Researcher: The target is an AtuA-like ferredoxin-fold domain-containing protein from Actinomycetes.

Target sequence: MTVVTRRLWDIAHARAGDKGDSSILLLRTYPGEDFGTLVAVLTVARVAEHFQVPADAVSITPVPRLSALTLVVRGGLAGGVTRSPRVDPHGKTLSGHLLDLRVPWPVSDRHPDVEAS

Starting minibinder: GKVDIEELIEVLEEIAEEFAEKLAKKSPKGFSDSGIKIIAAILILLMMIDILYDYAEENGGLPYISEEEYEFYIELVDEMIEDLQ

The predicted pose of the binder on its target:
């Protein structure tokens, strides 16, 4: 099995909202991307490291019928979002930090050599 | 059968507005499950709207979906409303 590094930006799209100091994000795989693989590789530990928060500040809940994940990240707002409850009408801008996250991604055995992680 | 995609989008938007109103009334402190669940539900509804717009763009801007696709979205919404009860 070959593993390459992929950015979430290339795998999925996202929307975000916040309440207090928490970010709530919904991340959905594009058609043709394997949702099961996303679930396996996007771990609490990776999200917590990416947002620079403790692991117990992150929860991830699947929405399988939409091929999507709900993420809640306490204390992960680096700035720019309000602390009042709201939903970001521009989704892509507030969720862009999440989409920069890189994950290992298995590819089929018959592919040419690619970067492994 | 086909369903006007704009009618489905309007239904989803109306439900999202109802959830936003419920969220405003429940401005208790933030990590309580109720406010987070309502925000998650709003995000799911907006994602459904995104999917429908992407479908329309991919199909040359055609505004119709099948009854089966409509029922899929309505079943998801019903399940989500039940989970918020």
């Amino acid at each position: 099995m070959t593993v390459v590094t992929r950015r979430l930006w290339d795998i999925a799209h996202a929307r975000a909202g916040d309440k207090g100091d928490s970010s709530i994000l919904l991340l959905r795989t594009y058609p043709g991307e394997d949702f099961g693989t996303l679930v396996a590789v996007l771990t609490v530990a990776r999200v917590a490291e990416h947002f620079q928060v403790p692991a117990d500040a992150v929860s991830i809940t699947p929405v399988p019928r939409l091929s999507a994940l709900t993420l809640v990240v306490r204390g992960g707002l680096a700035g720019g979002v309000t602390r009042s409850p709201r939903v970001d009408p521009h989704g892509k801008t507030l969720s862009g930090h999440l989409l920069d996250l890189r994950v290992p991604w298995p590819v089929s055995d018959r592919h040419p050599d690619v970067e492994a992680s | 059968g086909k369903v006007d995609i704009e009618e489905l989008i309007e239904v989803l938007e109306e439900i999202a507005e109802e959830f936003a109103e419920k969220l405003a009334k429940k401005s208790p402190k933030g990590f309580s499950d109720s406010g987070i669940k309502i925000i998650a539900a709003i995000l799911i509804l907006l994602m459904m709207i995104d999917i429908l717009y992407d479908y329309a763009e991919e199909n040359g801007g055609l505004p119709y979906i099948s009854e089966e696709e409509y029922e899929f979205y309505i079943e998801l919404v019903d399940e989500m409303i039940e989970d918020l009860q």

Modeller: All structures here are computed, and whether binding rises or falls is a prediction that no measurement has confirmed.

Researcher: The first trial combines two substitutions in the binder, F31D and L76I. F31 sits in a loop against the target's R74, and L76, on helix 3, lies against the target's R65 and L66.

Modeller: The pair outperforms the starting design in silico and becomes the reference. I76 keeps both of leucine's partners, D31 makes no lasting contact, and the binder's I44 loses touch with the target's V63. The phenylalanine contact appears dispensable, but the contacts don't explain the gain, and neither substitution can be credited alone.

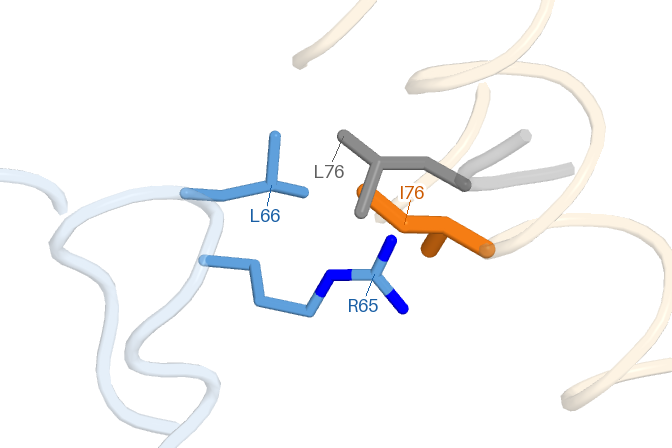
L76I beside the target's R65 and L66, with the old side chain in gray, the new one in orange and target residues in blue. Throughout, dashed lines are the polar contacts of just the one model drawn; some don't hold up in repeat predictions, and the text doesn't count them.

Researcher: What about P28A with E79R? The binder's P28 is a loop residue with no regular target contact, while E79 on helix 3 forms a salt bridge with the target's R65.

Modeller: Computed binding goes down, so both are dropped. A28 stays clear of the target, and R79 finds no stable partner. Replacing an attractive charge with a repulsive one near R65 is the likely cost, though losing the proline could also loosen the loop.

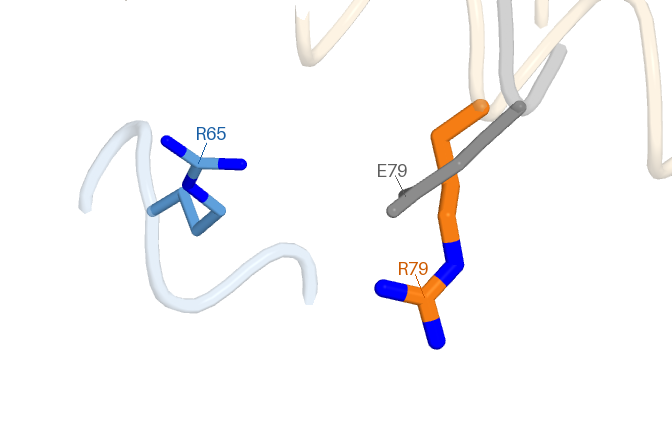
E79R and the target's R65.

Researcher: Next come L43F and L46F on helix 2. L43 nestles among the target's R15, A16, I24 and L26, and L46 leans on R15.

Modeller: This variant underperforms by a wide margin in silico, and it has no reliable placement on the target. Helix 2 lies across the target's strands here, and the aromatic rings may be too bulky to let it settle. Either could be responsible.

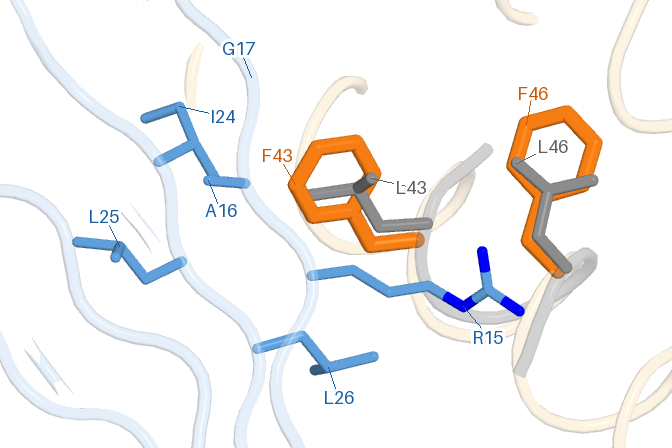
L43F and L46F with the target's R15, A16, G17, I24, L25 and L26.

Researcher: On helix 3, how do Y73K and I76W fare? Y73 has no consistent contact with the target, and I76 touches the target's R65 and L66.

Modeller: They are computed to be strongly unfavorable, and the binding pose becomes uncertain. Tryptophan may crowd that target loop, while lysine brings positive charge toward the region of R65. The two effects can't be separated.

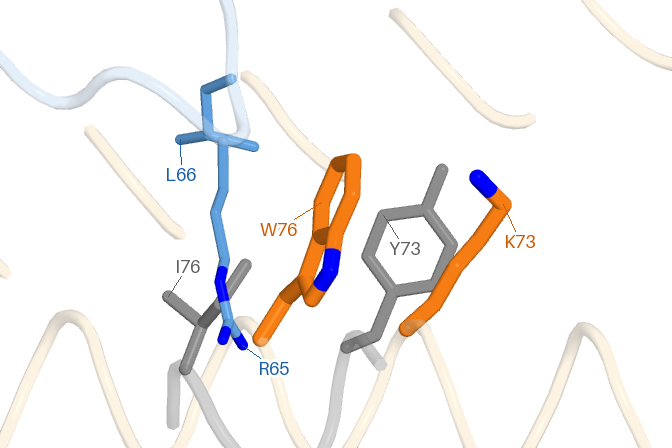
I76W and Y73K near the target's R65 and L66.

Researcher: And Y73L alone, replacing the same tyrosine that makes no regular target contact?

Modeller: Computed binding falls sharply, again without a trustworthy pose. So position 73 matters independently of 76, for reasons the interface contacts don't reveal. The tyrosine may support the binder's own fold or help position helix 3.

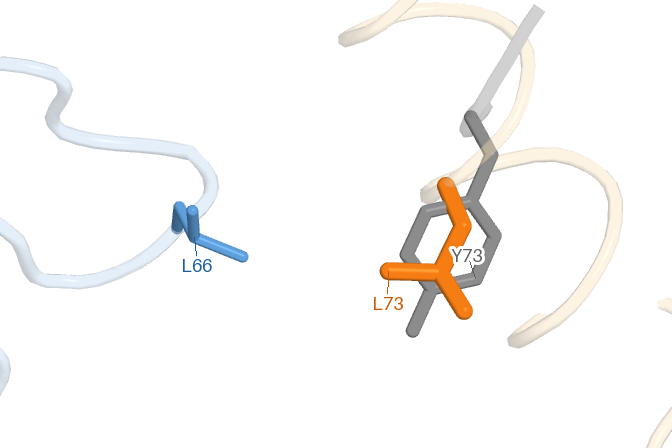
Y73L and the target's L66.

Researcher: Back on helix 2, L46I changes the leucine resting on the target's R15.

Modeller: It underperforms the reference in silico. I46 still lies against R15, and the binder's L23 gains contact with the target's K19, so the contacts offer no clear cause. Isoleucine branches close to the backbone, which may suit this helical position less well.

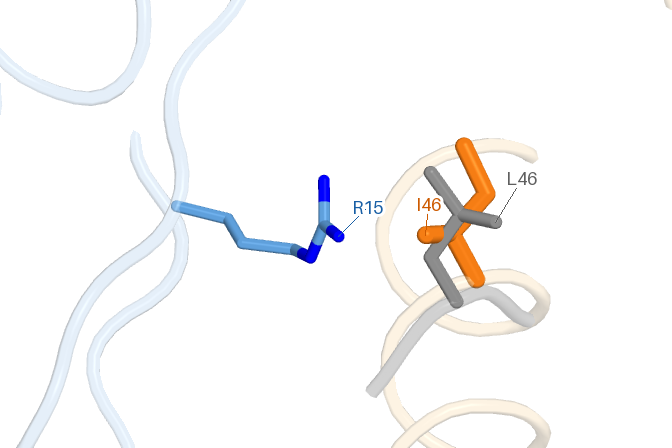
L46I next to the target's R15.

Researcher: What does M47F do? This helix 2 methionine reaches the target's H13, L26 and R28.

Modeller: Computed binding drops steeply. F47 keeps those partners and adds R15, and the binder's L23 meets the target's K19. However, the binder's I36 loses the target's I24, and L43 loses R15. The rigid ring probably displaces the helix, so a residue can gain contacts at the expense of its neighbors.

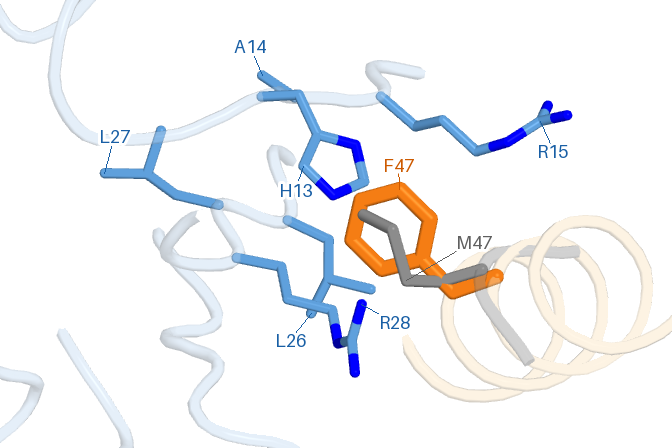
M47F among the target's H13, A14, R15, L26, L27 and R28.

Researcher: The next trial pairs D33E with L43V, both on helix 2. D33 has no persistent target contact, while L43 sits against the target's R15, A16, I24 and L26.

Modeller: The combination is computed to be highly unfavorable, with no dependable pose. I suspect the valine, which is shorter and may leave a gap in the middle of the interface. Together with the phenylalanine variant, this hints at a close fit around leucine, although both carry a second substitution.

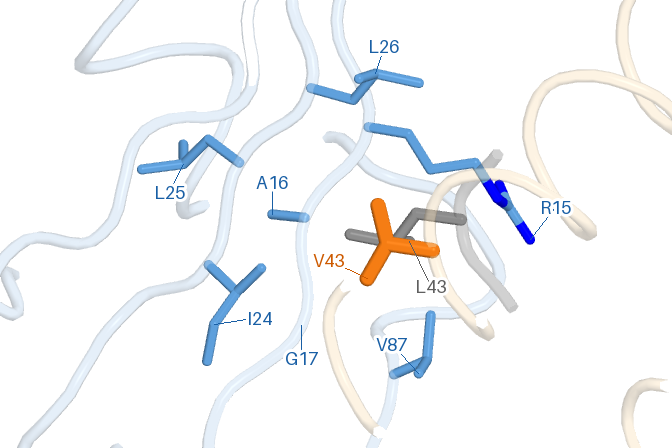
L43V with the target's R15, A16, G17, I24, L25, L26 and V87.

Researcher: How about L46Q, putting a polar side chain where leucine leans on the target's R15?

Modeller: Computed binding goes up, and this becomes the reference. Q46 still lies along R15 and now hydrogen-bonds to it, while the binder's L43 picks up the target's L25. Arginine has a hydrocarbon stem and a polar tip, and glutamine can complement both. That plausibly explains its advantage over leucine and isoleucine, whose side chains cannot hydrogen-bond.

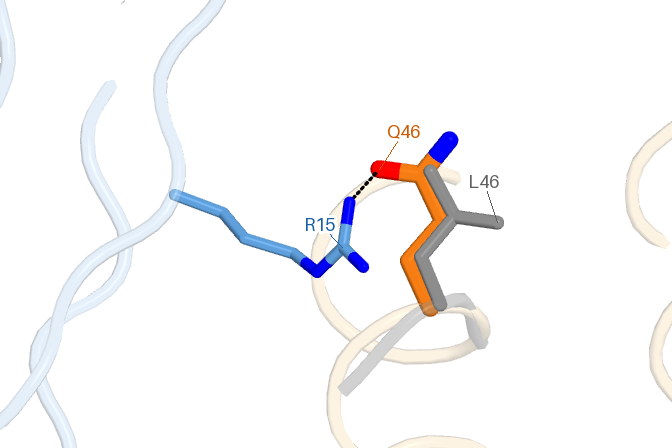
L46Q beside the target's R15.

Researcher: Now take I39D and L43E on helix 2. I39 contacts the target's G17, K19 and I24, and L43 contacts its R15, A16, I24, L25 and L26.

Modeller: In silico, that underperforms badly, and no convincing pose emerges. Although K19 and R15 are positive, much of this patch is nonpolar. Burying carboxylates there would strip away their water and sacrifice hydrophobic packing, probably costing more than any charge pairing returns.

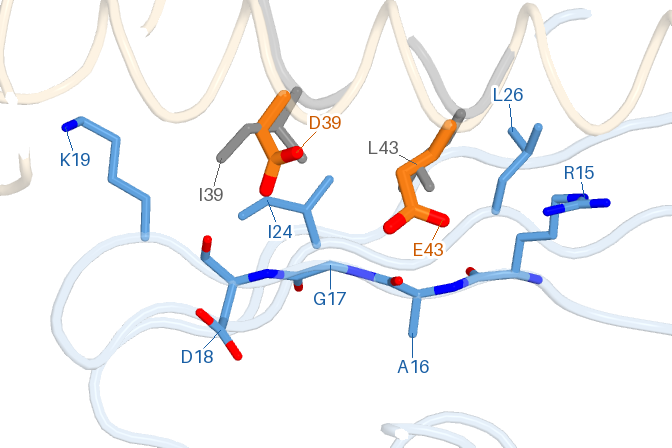
L43E and I39D, laid onto the earlier design's pose, with the target's R15, A16, G17, D18, K19, I24 and L26.

Researcher: What about A40L with M47D, on the same helix? A40 only grazes the target's I24 and T70, and M47 touches its H13, L26 and R28.

Modeller: Computed binding goes down a long way. L40 now presses on I24 and T70. D47 hydrogen-bonds to H13, touches L26 and forms salt bridges with R15 and R28. Yet the binder's L43 loses the target's R15 and L26, and Q46 loses its hydrogen bond. The leucine may prop the helix up, or the aspartate may draw R15 away from its other partners.

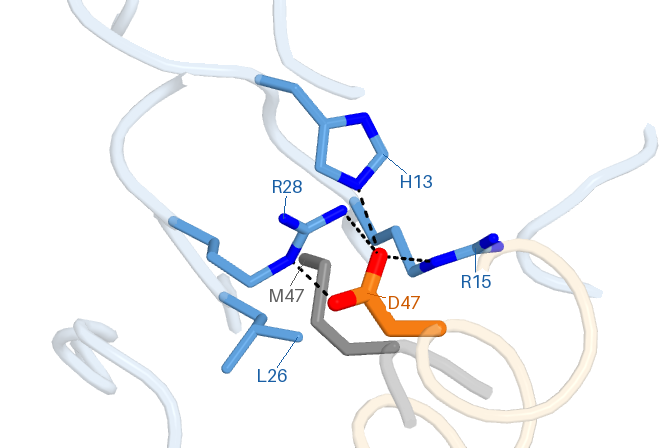
M47D with the target's H13, R15, L26 and R28.

Researcher: E75D shortens a helix 3 glutamate that forms a salt bridge with the target's R65. What follows?

Modeller: Computed binding is essentially unchanged, and the reference keeps E75. D75 only brushes R65, so this bridge seems to contribute little, perhaps because the binder's E79 can pair with the same arginine.

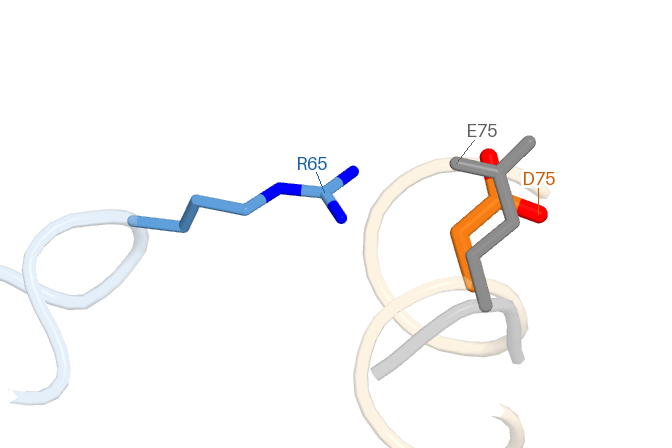
E75D and the target's R65.

Researcher: Next are I36D and D50E, both on helix 2. I36 rests on the target's I24 and V72, and D50 has a salt bridge to its R15.

Modeller: Together they are computed to be very unfavorable. E50 retains the bridge, while D36 keeps V72 but loses I24. A charge on that hydrophobic patch is a likely penalty, though the longer acid at 50 could contribute.

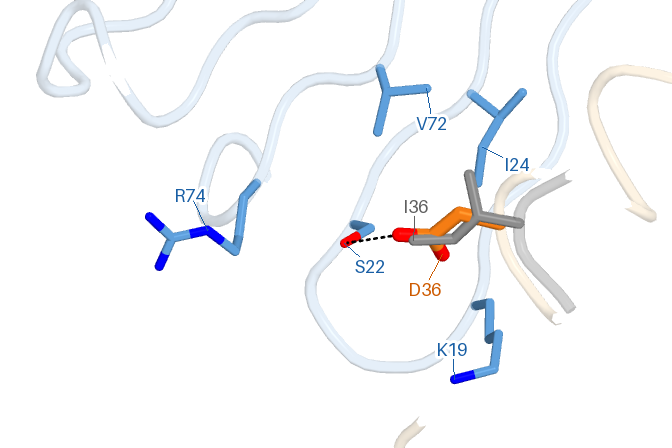
I36D with the target's K19, S22, I24, V72 and R74.

Researcher: What happens with Y73P? In the current reference, this helix 3 tyrosine just skims the target's L66.

Modeller: It underperforms heavily in silico. P73 makes no lasting contact, and the binder's E79 loses its salt bridge with the target's R65. Proline probably distorts the helix. Since the lysine and leucine variants also fare poorly, loss of the tyrosine itself may be the common cause.

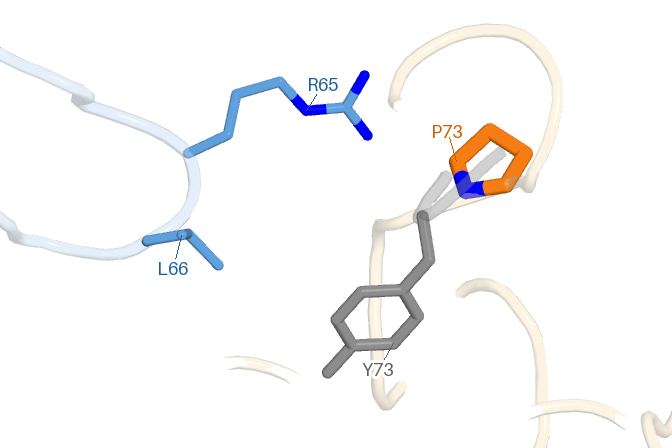
Y73P near the target's R65 and L66.

Researcher: Suppose A40L is combined with D50E. On helix 2, A40 lightly touches the target's I24 and T70, and D50 pairs with its R15.

Modeller: Computed binding declines sharply. L40 fits against I24 and T70, and E50 keeps the salt bridge, so the contacts show no obvious defect. Both variants containing L40 fare poorly, suggesting limited room there. But so do both containing E50, and neither substitution appears alone.

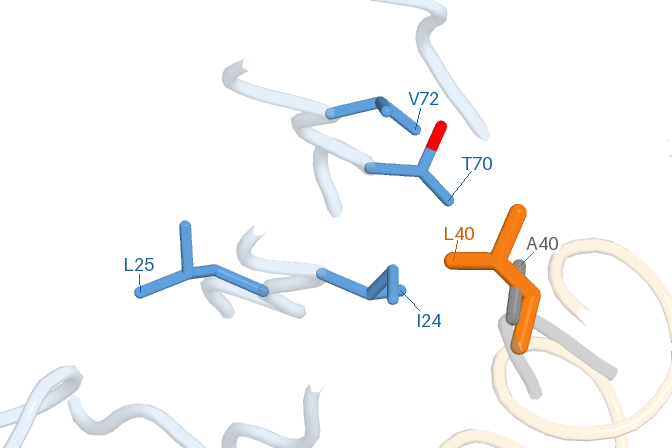
A40L with the target's I24, L25, T70 and V72.

Researcher: And L12I with M47A? The binder's L12, on helix 1, has no regular target contact, while M47 reaches the target's H13, L26 and R28.

Modeller: The pair outperforms the reference in silico and replaces it. I12 remains off the interface, and A47 touches only L26. Meanwhile, the binder's I44 gains the target's V63 and T70, and Y73 settles against its L66. A small residue at 47 may let the binder sit closer, consistent with the poor result for phenylalanine. Still, I12 could help through the binder's own packing.

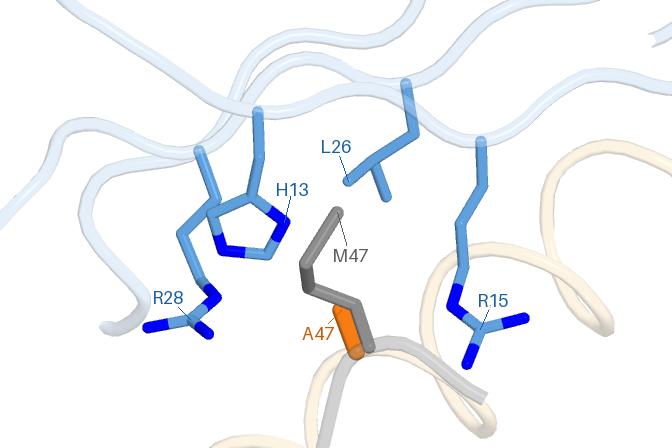
M47A with the target's H13, R15, L26 and R28.

Researcher: What does I39M do? This helix 2 isoleucine lies against the target's G17, K19 and I24.

Modeller: Computed binding holds about level, so I39 stays. M39 keeps G17 and I24 but lets go of K19, which the binder's I36 now touches. The site appears to tolerate another hydrophobic side chain of similar size.

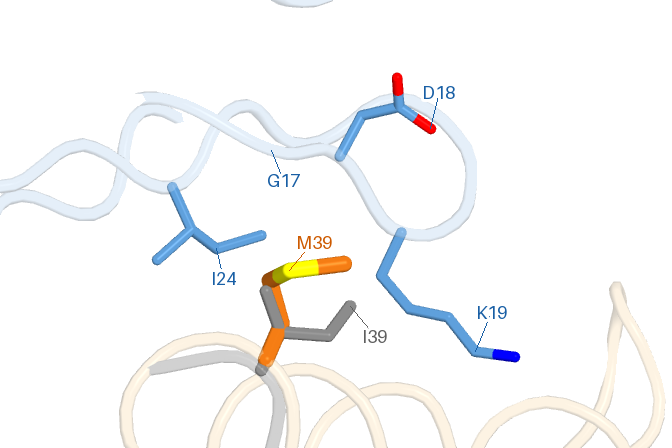
I39M beside the target's G17, D18, K19 and I24.

Researcher: Which design comes out best overall?

Modeller: The one carrying L12I, F31D, L46Q, M47A and L76I. It far outperforms the starting design in silico, and its interface is predicted with confidence.

Final sequence: GKVDIEELIEVIEEIAEEFAEKLAKKSPKGDSDSGIKIIAAILILQAMIDILYDYAEENGGLPYISEEEYEFYIEIVDEMIEDLQ

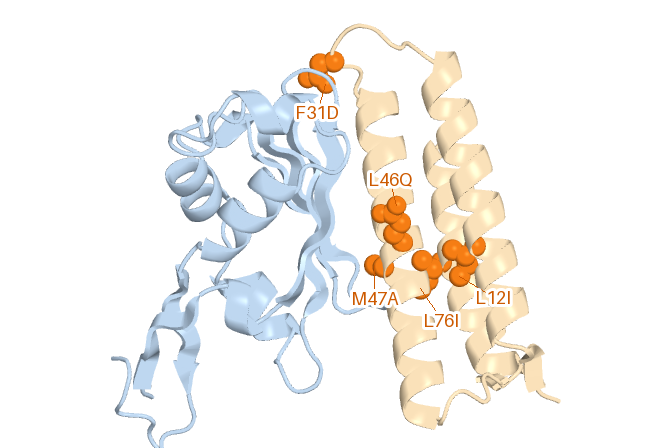
The whole final complex, with the target in pale blue, the binder in pale orange and side chains that differ from the start as orange spheres.

Researcher: So what does this target want from a binder?

Modeller: The predictions favor a helix with medium-sized hydrophobic side chains laid across the target's strands. The binder's I36, I39, L43 and I44 cover the surface around the target's I24, L26, V63 and V72. Leucine is preferred at 43, and methionine also serves at 39. Alanines at 40 and 47 appear to allow a close approach, though that inference rests largely on paired substitutions.

Polar groups are favored beside the target's arginines. The binder's Q46 hydrogen-bonds to R15, and its D50, D54 and E79 form salt bridges with R15, R28 and R65, respectively. The clearest single predicted gain comes from glutamine at 46, whereas the bridge from 75 seems optional. The target's R65 and L66 loop also takes nonpolar contacts from the binder's M48, I51, F72, Y73 and I76.

The predictions argue against replacing the binder's Y73 or putting phenylalanine at 47. Less directly, they disfavor bulky residues at 40, 43 and 76, acids at 36, 39 and 43, and a positive charge at 79. Extra contacts at one position are a poor guide when they disturb the packing along the rest of the helix.